The target is the DC-UbP/UBTD2 N-terminal domain-containing protein from malvids.

Target sequence: MGCSSSTAKAEGRKEKIRRPKSWKHPQPISRAELTQMREEFWDTAPHYGGKKEIWDALRAAAEEEDLSLAQTIIESAGVIVHNNDLTICYDEKGSKYELPKYVLRDPSNLIRTK

Starting minibinder sequence: SEQEERDRRVAHQTRLATALLPEVRRRRAELGADSKGAVSERTFRFLLRLVPSRRAYIEARAQ

The two are predicted to dock like this:
Amino acid sequence: MGCSSSTAKAEGRKEKIRRPKSWKHPQPISRAELTQMREEFWDTAPHYGGKKEIWDALRAAAEEEDLSLAQTIIESAGVIVHNNDLTICYDEKGSKYELPKYVLRDPSNLIRTK
Amino acid sequence: SEQEERDRRVAHQTRLATALLPEVRRRRAELGADSKGAVSERTFRFLLRLVPSRRAYIEARAQ
């Protein structure tokens, strides 16, 4: 029976996704090195499990600067976010998808070439 | 039932993706690839695949 008297209706969205907190790579790395690390992750991770559609959605969301758009991509694909920083997600069957911080946010010690 | 809950989830997902695709298409045409707020090519291609897939599911369930 009960409902929260303060829910104010239709505001069912609980948490907004965000990027992980600022982080440092163990060594300063260049943009090219970061790009290579990211490509290797996205090429390799689906071979260890999960569904291609979900991996595609996660990559699209990870690469999208607009968090509101990234949020909608995640929801449209049926991805369940465990950590709102996208580091741990699940699909509707319960398969787990872990994303390292380096695909979600540039390190603070990225080498700037100009 | 579980099937009814799944159908509701897919219908919701479909409404979101269907509404999003034309907005994404418009933003890509207006903003270009390098502008703040631009939509990535990967996002656009993903949505182009997702929307028909979700609609086909719904149509199959309606039969």

All structures and binding effects described here are computed, not measured, however believable they seem.

What does His12Phe, in the binder's first helix, do to the starting design? The predicted effect is negative. His12 has no stable contact with the target, and with phenylalanine there the binder cannot be placed reliably, so contacts do not explain the result. The starting design remains the parent, the best design so far, on which each round builds.

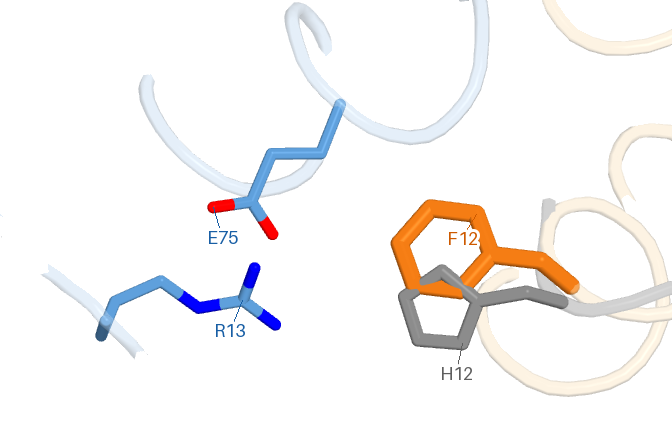
His12Phe is overlaid on the parent's pose near target Arg13 and Glu75, with the old side chain gray, the new one orange and target residues blue. In every panel, a dashed line is a polar contact in that particular model; the text goes by what most predictions agree on, which may be fewer bonds.

How do Ser40Thr in the binder's loop and Arg49Met in its second helix fare together? They give a predicted loss. In the parent, Ser40 makes a backbone hydrogen bond with target Glu64, and Arg49 forms a salt bridge with target Asp56. Methionine cannot replace that charge pair, but the variant has no dependable pose and neither edit is tested alone.

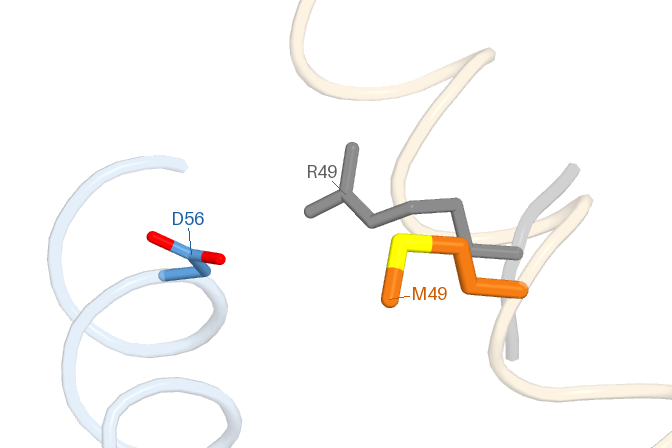
Arg49Met is shown with target Asp56.

What follows from Gln13Val in the first helix? A predicted loss follows. Gln13 rests against target Ser76 and hydrogen-bonds to target Glu92. Valine is shorter, has no polar side-chain group and is less suited to helices. Any of these could matter, since the variant's placement is uncertain.

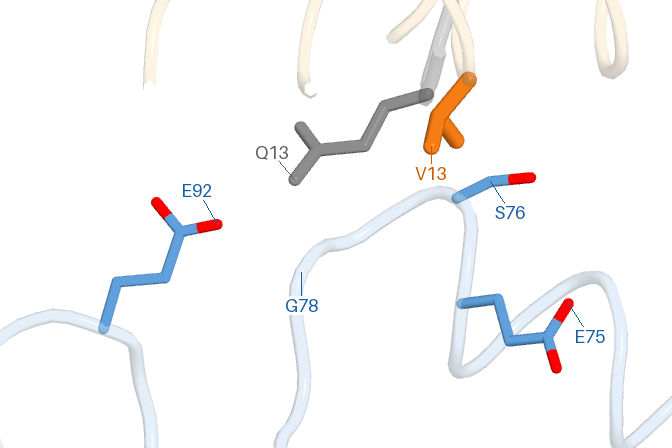
Gln13Val is overlaid on the parent's pose beside target Glu75, Ser76, Gly78 and Glu92.

What happens when Arg42Glu reverses a charge in the second helix? The predicted effect is negative. Arg42 lies against the target's like-charged Arg59, but also packs and forms a salt bridge with target Glu63. No reliable pose emerges for the variant. Glutamate might suit Arg59, yet it would probably be repelled by Glu63 and the surrounding acidic surface.

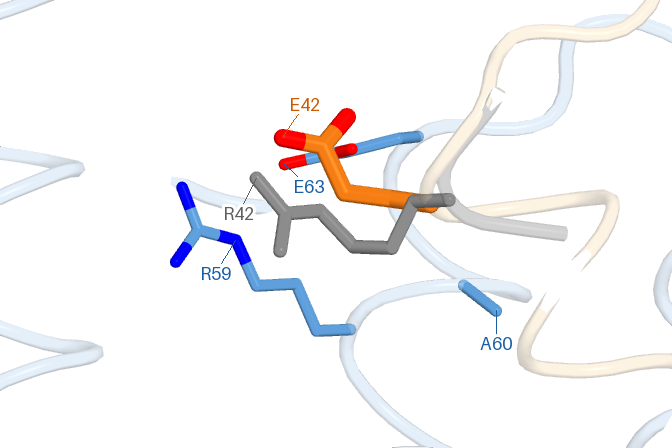
Arg42Glu is laid onto the parent's pose with target Arg59, Ala60 and Glu63.

How does Arg9Tyr, in the first helix, compare with the parent? It brings a predicted loss. Arg9 forms a salt bridge with Glu92 in a target loop. The variant's position is unresolved, but neutral tyrosine cannot supply the same attraction, which suggests that the charge is useful.

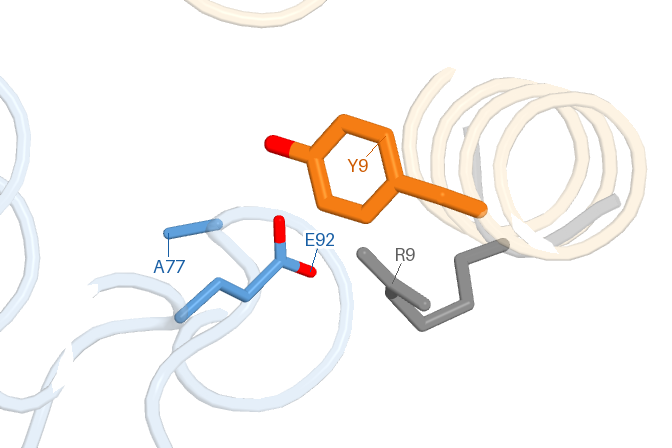
Arg9Tyr is laid onto the parent's pose near target Ala77 and Glu92.

What comes of Arg54Lys in the second helix? The result is a large predicted gain, and the variant becomes the parent. Arg54 forms a salt bridge with target Glu53 and a hydrogen bond to the backbone of target Ala77, whereas Lys54 simply packs against Ala77. Losing polar contacts does not readily explain a gain. Perhaps the slimmer lysine fits this edge of the site more easily while keeping a positive charge.

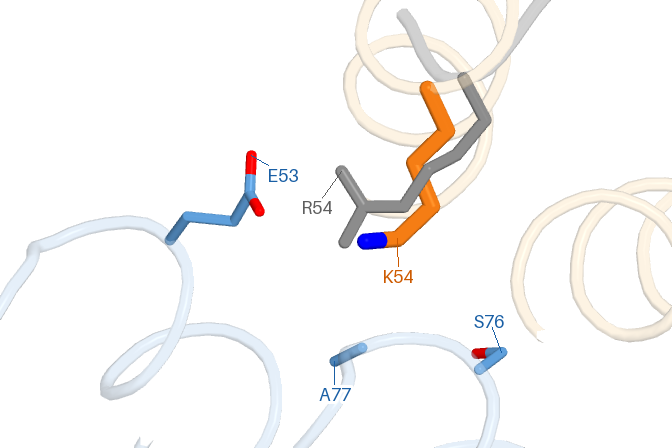
Arg54Lys appears with target Glu53, Ser76 and Ala77.

What about Pro22Ala in the first helix combined with Leu48Glu in the second? The predicted effect is strongly positive, and both edits are carried forward. Neither position holds a lasting contact with the target before or after, but binder Arg42 and Phe46 now pack against target Ala60. Removing a proline may regularize the first helix, and glutamate may suit a solvent-facing position better than leucine. This round cannot separate their contributions.

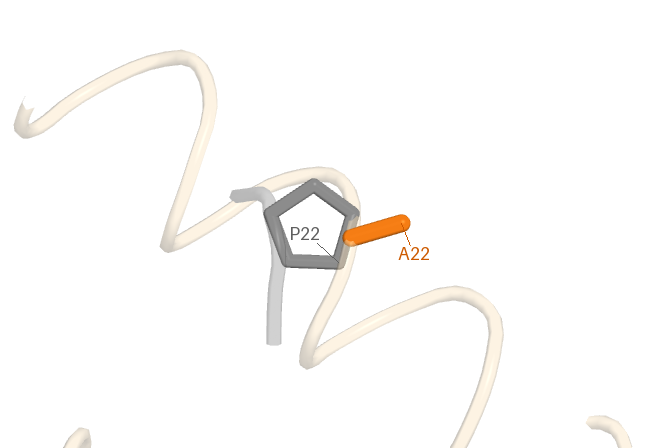
Pro22Ala is shown with no target residue near enough to draw.

How does the design respond to Val39Pro in its loop? It shows a predicted gain, so Pro39 joins the parent. Both valine and proline lie against target Leu69. Elsewhere, binder Arg27 recovers the salt bridge with target Asp66 seen in the starting design, while binder Thr43 and Phe46 lose packing against target Glu64 and Ala60, respectively. Proline restricts the backbone and may hold the loop in a useful shape while preserving the nonpolar contact.

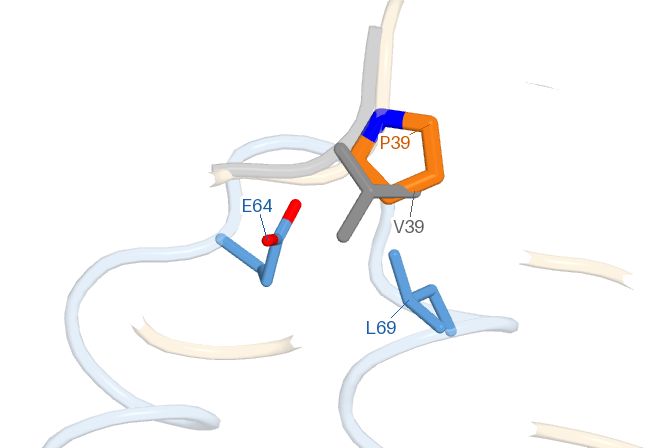
Val39Pro is drawn beside target Glu64 and Leu69.

What is the effect of Ser40Asp at the neighboring loop position? It causes a large predicted loss. The backbone hydrogen bond with target Glu64 survives, but the additional bond that serine makes to Glu64 in this parent disappears, and aspartate puts a negative charge near target Glu63. Trading a hydrogen-bond donor for repulsion is the likely cost. Binder Ser53 also loses its hydrogen bond to target Glu53.

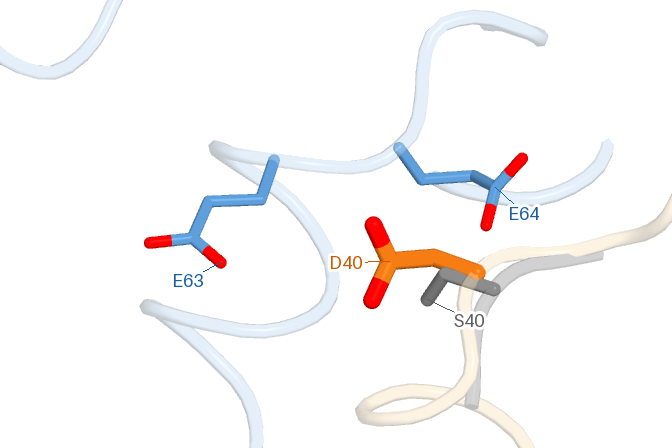
Ser40Asp is shown with target Glu63 and Glu64.

Where does Ser53Arg, in the second helix, leave the design? The predicted effect is roughly neutral, and the parent keeps serine. The hydrogen bond to target Glu53 becomes a salt bridge, while binder Lys54 stops packing against target Ala77. These changes may cancel, or an exposed charge pair may add little over the bond it replaces.

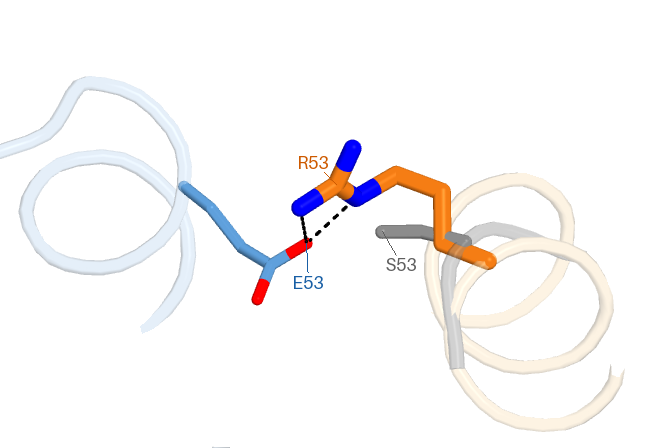
Ser53Arg appears beside target Glu53.

What results from pairing Leu16His in the first helix with Phe46Asn in the second? The predicted effect is strongly negative. In the parent, Leu16 sits against target Glu75 and Ser76, while Phe46 covers target Asp56, Ala57 and Ile73. The variant has no trustworthy pose. Polar replacements probably undermine the nonpolar packing from both helices, though the share due to each edit is unknown.

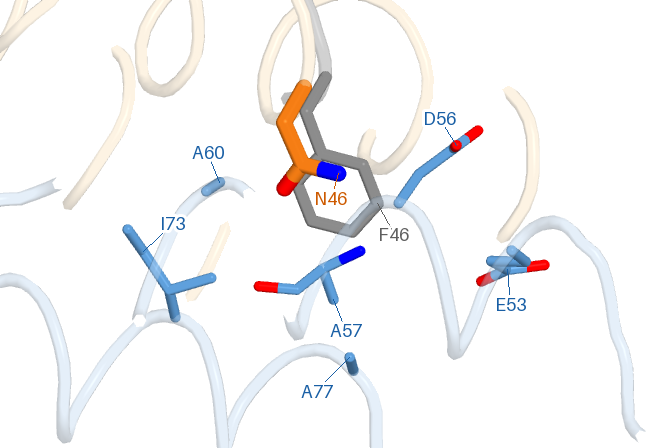
Phe46Asn is shown among target Glu53, Asp56, Ala57, Ala60, Ile73 and Ala77.

How does Arg42Gln fare in the second helix? A large predicted loss results. Arg42 packs along target Arg59, Ala60 and Glu63 and pairs its charge with Glu63, whereas glutamine keeps only the Arg59 contact. The bond from binder Ser53 to target Glu53 also goes. Together with Arg42Glu, this suggests that arginine's reach and salt bridge outweigh the nearby like charge.

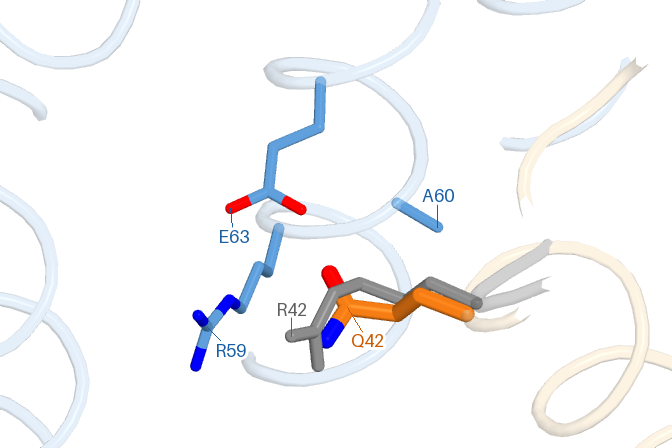
Arg42Gln is drawn with target Arg59, Ala60 and Glu63.

What does Ala17Ile do in the first helix? Its predicted effect is strongly negative. Alanine only grazes target Ser76, and isoleucine packs against it. However, binder Gln13 and Leu50 lose their own packing on that serine, and binder Leu16 leaves target Glu75. The larger side chain seems to wedge its neighbors away, at a cost that a new salt bridge from binder Lys54 to target Glu53 does not repay.

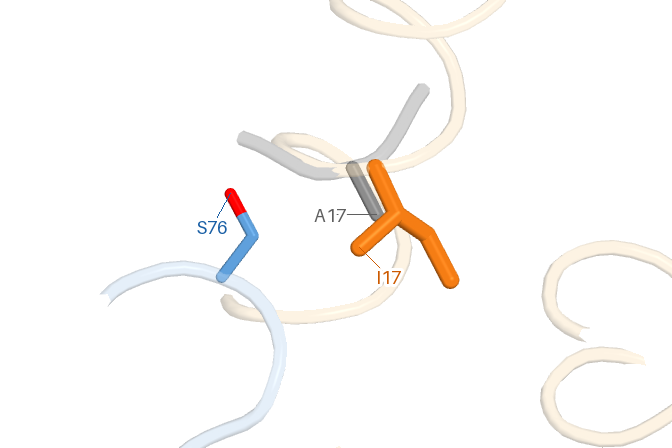
Ala17Ile appears next to target Ser76.

What happens when Gln13Ser in the first helix accompanies Pro39Glu in the loop? The round ends in a large predicted loss. Serine may be too short to reproduce glutamine's contacts with target Ser76 and Glu92, while glutamate would free the loop's backbone and put a charge by target Leu69. With paired edits and no reliable placement, both explanations remain tentative.

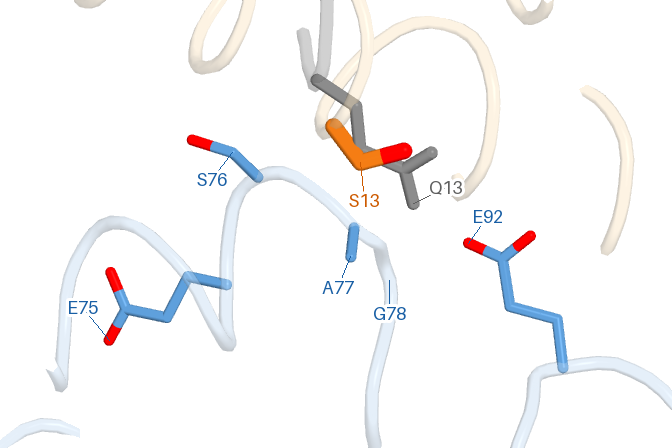
Gln13Ser is shown with target Glu75, Ser76, Ala77, Gly78 and Glu92.

How does the loop edit Ser40Ala compare with the parent? The predicted effect is negative. Alanine keeps the backbone hydrogen bond with target Glu64 but has no hydroxyl for the additional bond. As with aspartate, binder Ser53 loses target Glu53, and binder Lys54 shifts from target Ala77 to the backbone of target Ser76. The milder loss here suggests that the hydroxyl helps and that a negative charge adds a separate penalty.

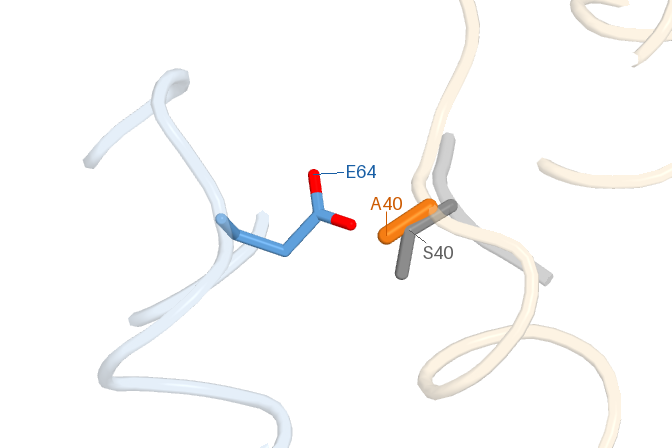
Ser40Ala is drawn beside target Glu64.

What do Gln13Leu and Arg27Lys, both in the first helix, do together? They produce a predicted loss. Leu13 touches target Gly78 in place of Ser76 and Glu92, and Lys27 does not maintain arginine's salt bridge with target Asp66. Binder Leu16, Leu20 and Leu50 each shed some packing, although binder Lys54 gains a salt bridge with target Glu53. Either edit could be responsible, perhaps by letting the helix shift.

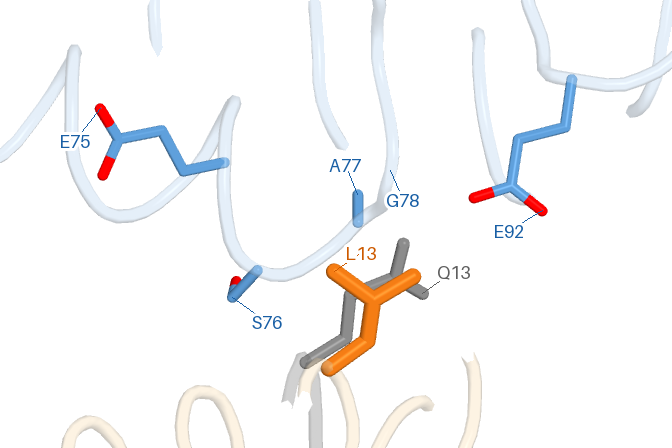
Gln13Leu appears with target Glu75, Ser76, Ala77, Gly78 and Glu92.

What is the outcome of Pro39Met in the loop? It is a large predicted loss. Methionine still meets target Leu69, but the salt bridge between binder Arg27 and target Asp66 disappears. Since valine, proline and methionine all reach that leucine, proline's advantage probably lies in how it shapes the loop.

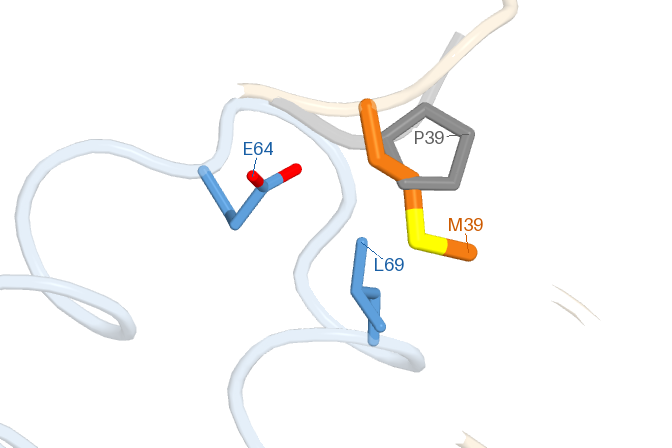
Pro39Met is shown near target Glu64 and Leu69.

The best design overall carries Pro22Ala, Val39Pro, Leu48Glu and Arg54Lys. It shows a large predicted gain over the start, and its interface is modelled with confidence.

Final sequence: SEQEERDRRVAHQTRLATALLAEVRRRRAELGADSKGAPSERTFRFLERLVPSKRAYIEARAQ

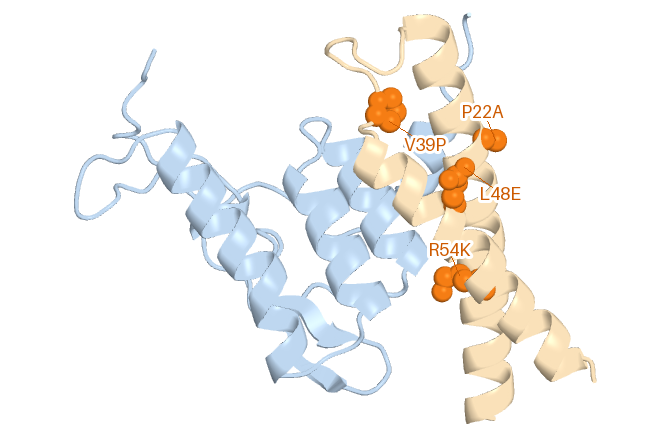
The whole final complex is shown with the target pale blue, the binder pale orange and the side chains that differ from the start as orange spheres.

For this target, the predictions favor a nonpolar center bordered by partners for acidic residues. Binder Leu16, Leu20, Phe46 and Leu50 cover the target's helical surface around Ala57, Leu69, Ile73 and Ser76. Around them, binder Arg6 and Arg9 pair with target Glu92, and binder Arg27, Arg42 and Arg49 pair with target Asp66, Glu63 and Asp56, respectively. Hydrogen-bond donors suit the binder at Gln13, facing target Glu92, and at Ser40 and Thr43, facing target Glu64.

Elsewhere in the binder, the predictions favor a small residue at 17, proline at 39, lysine over arginine at 54, and Ala22 together with Glu48, while serine and arginine serve about equally at 53. They argue against putting acidic side chains near target Glu63, removing the interface arginines or the Ser40 hydroxyl, making the nonpolar center polar, and adding bulk that displaces existing contacts.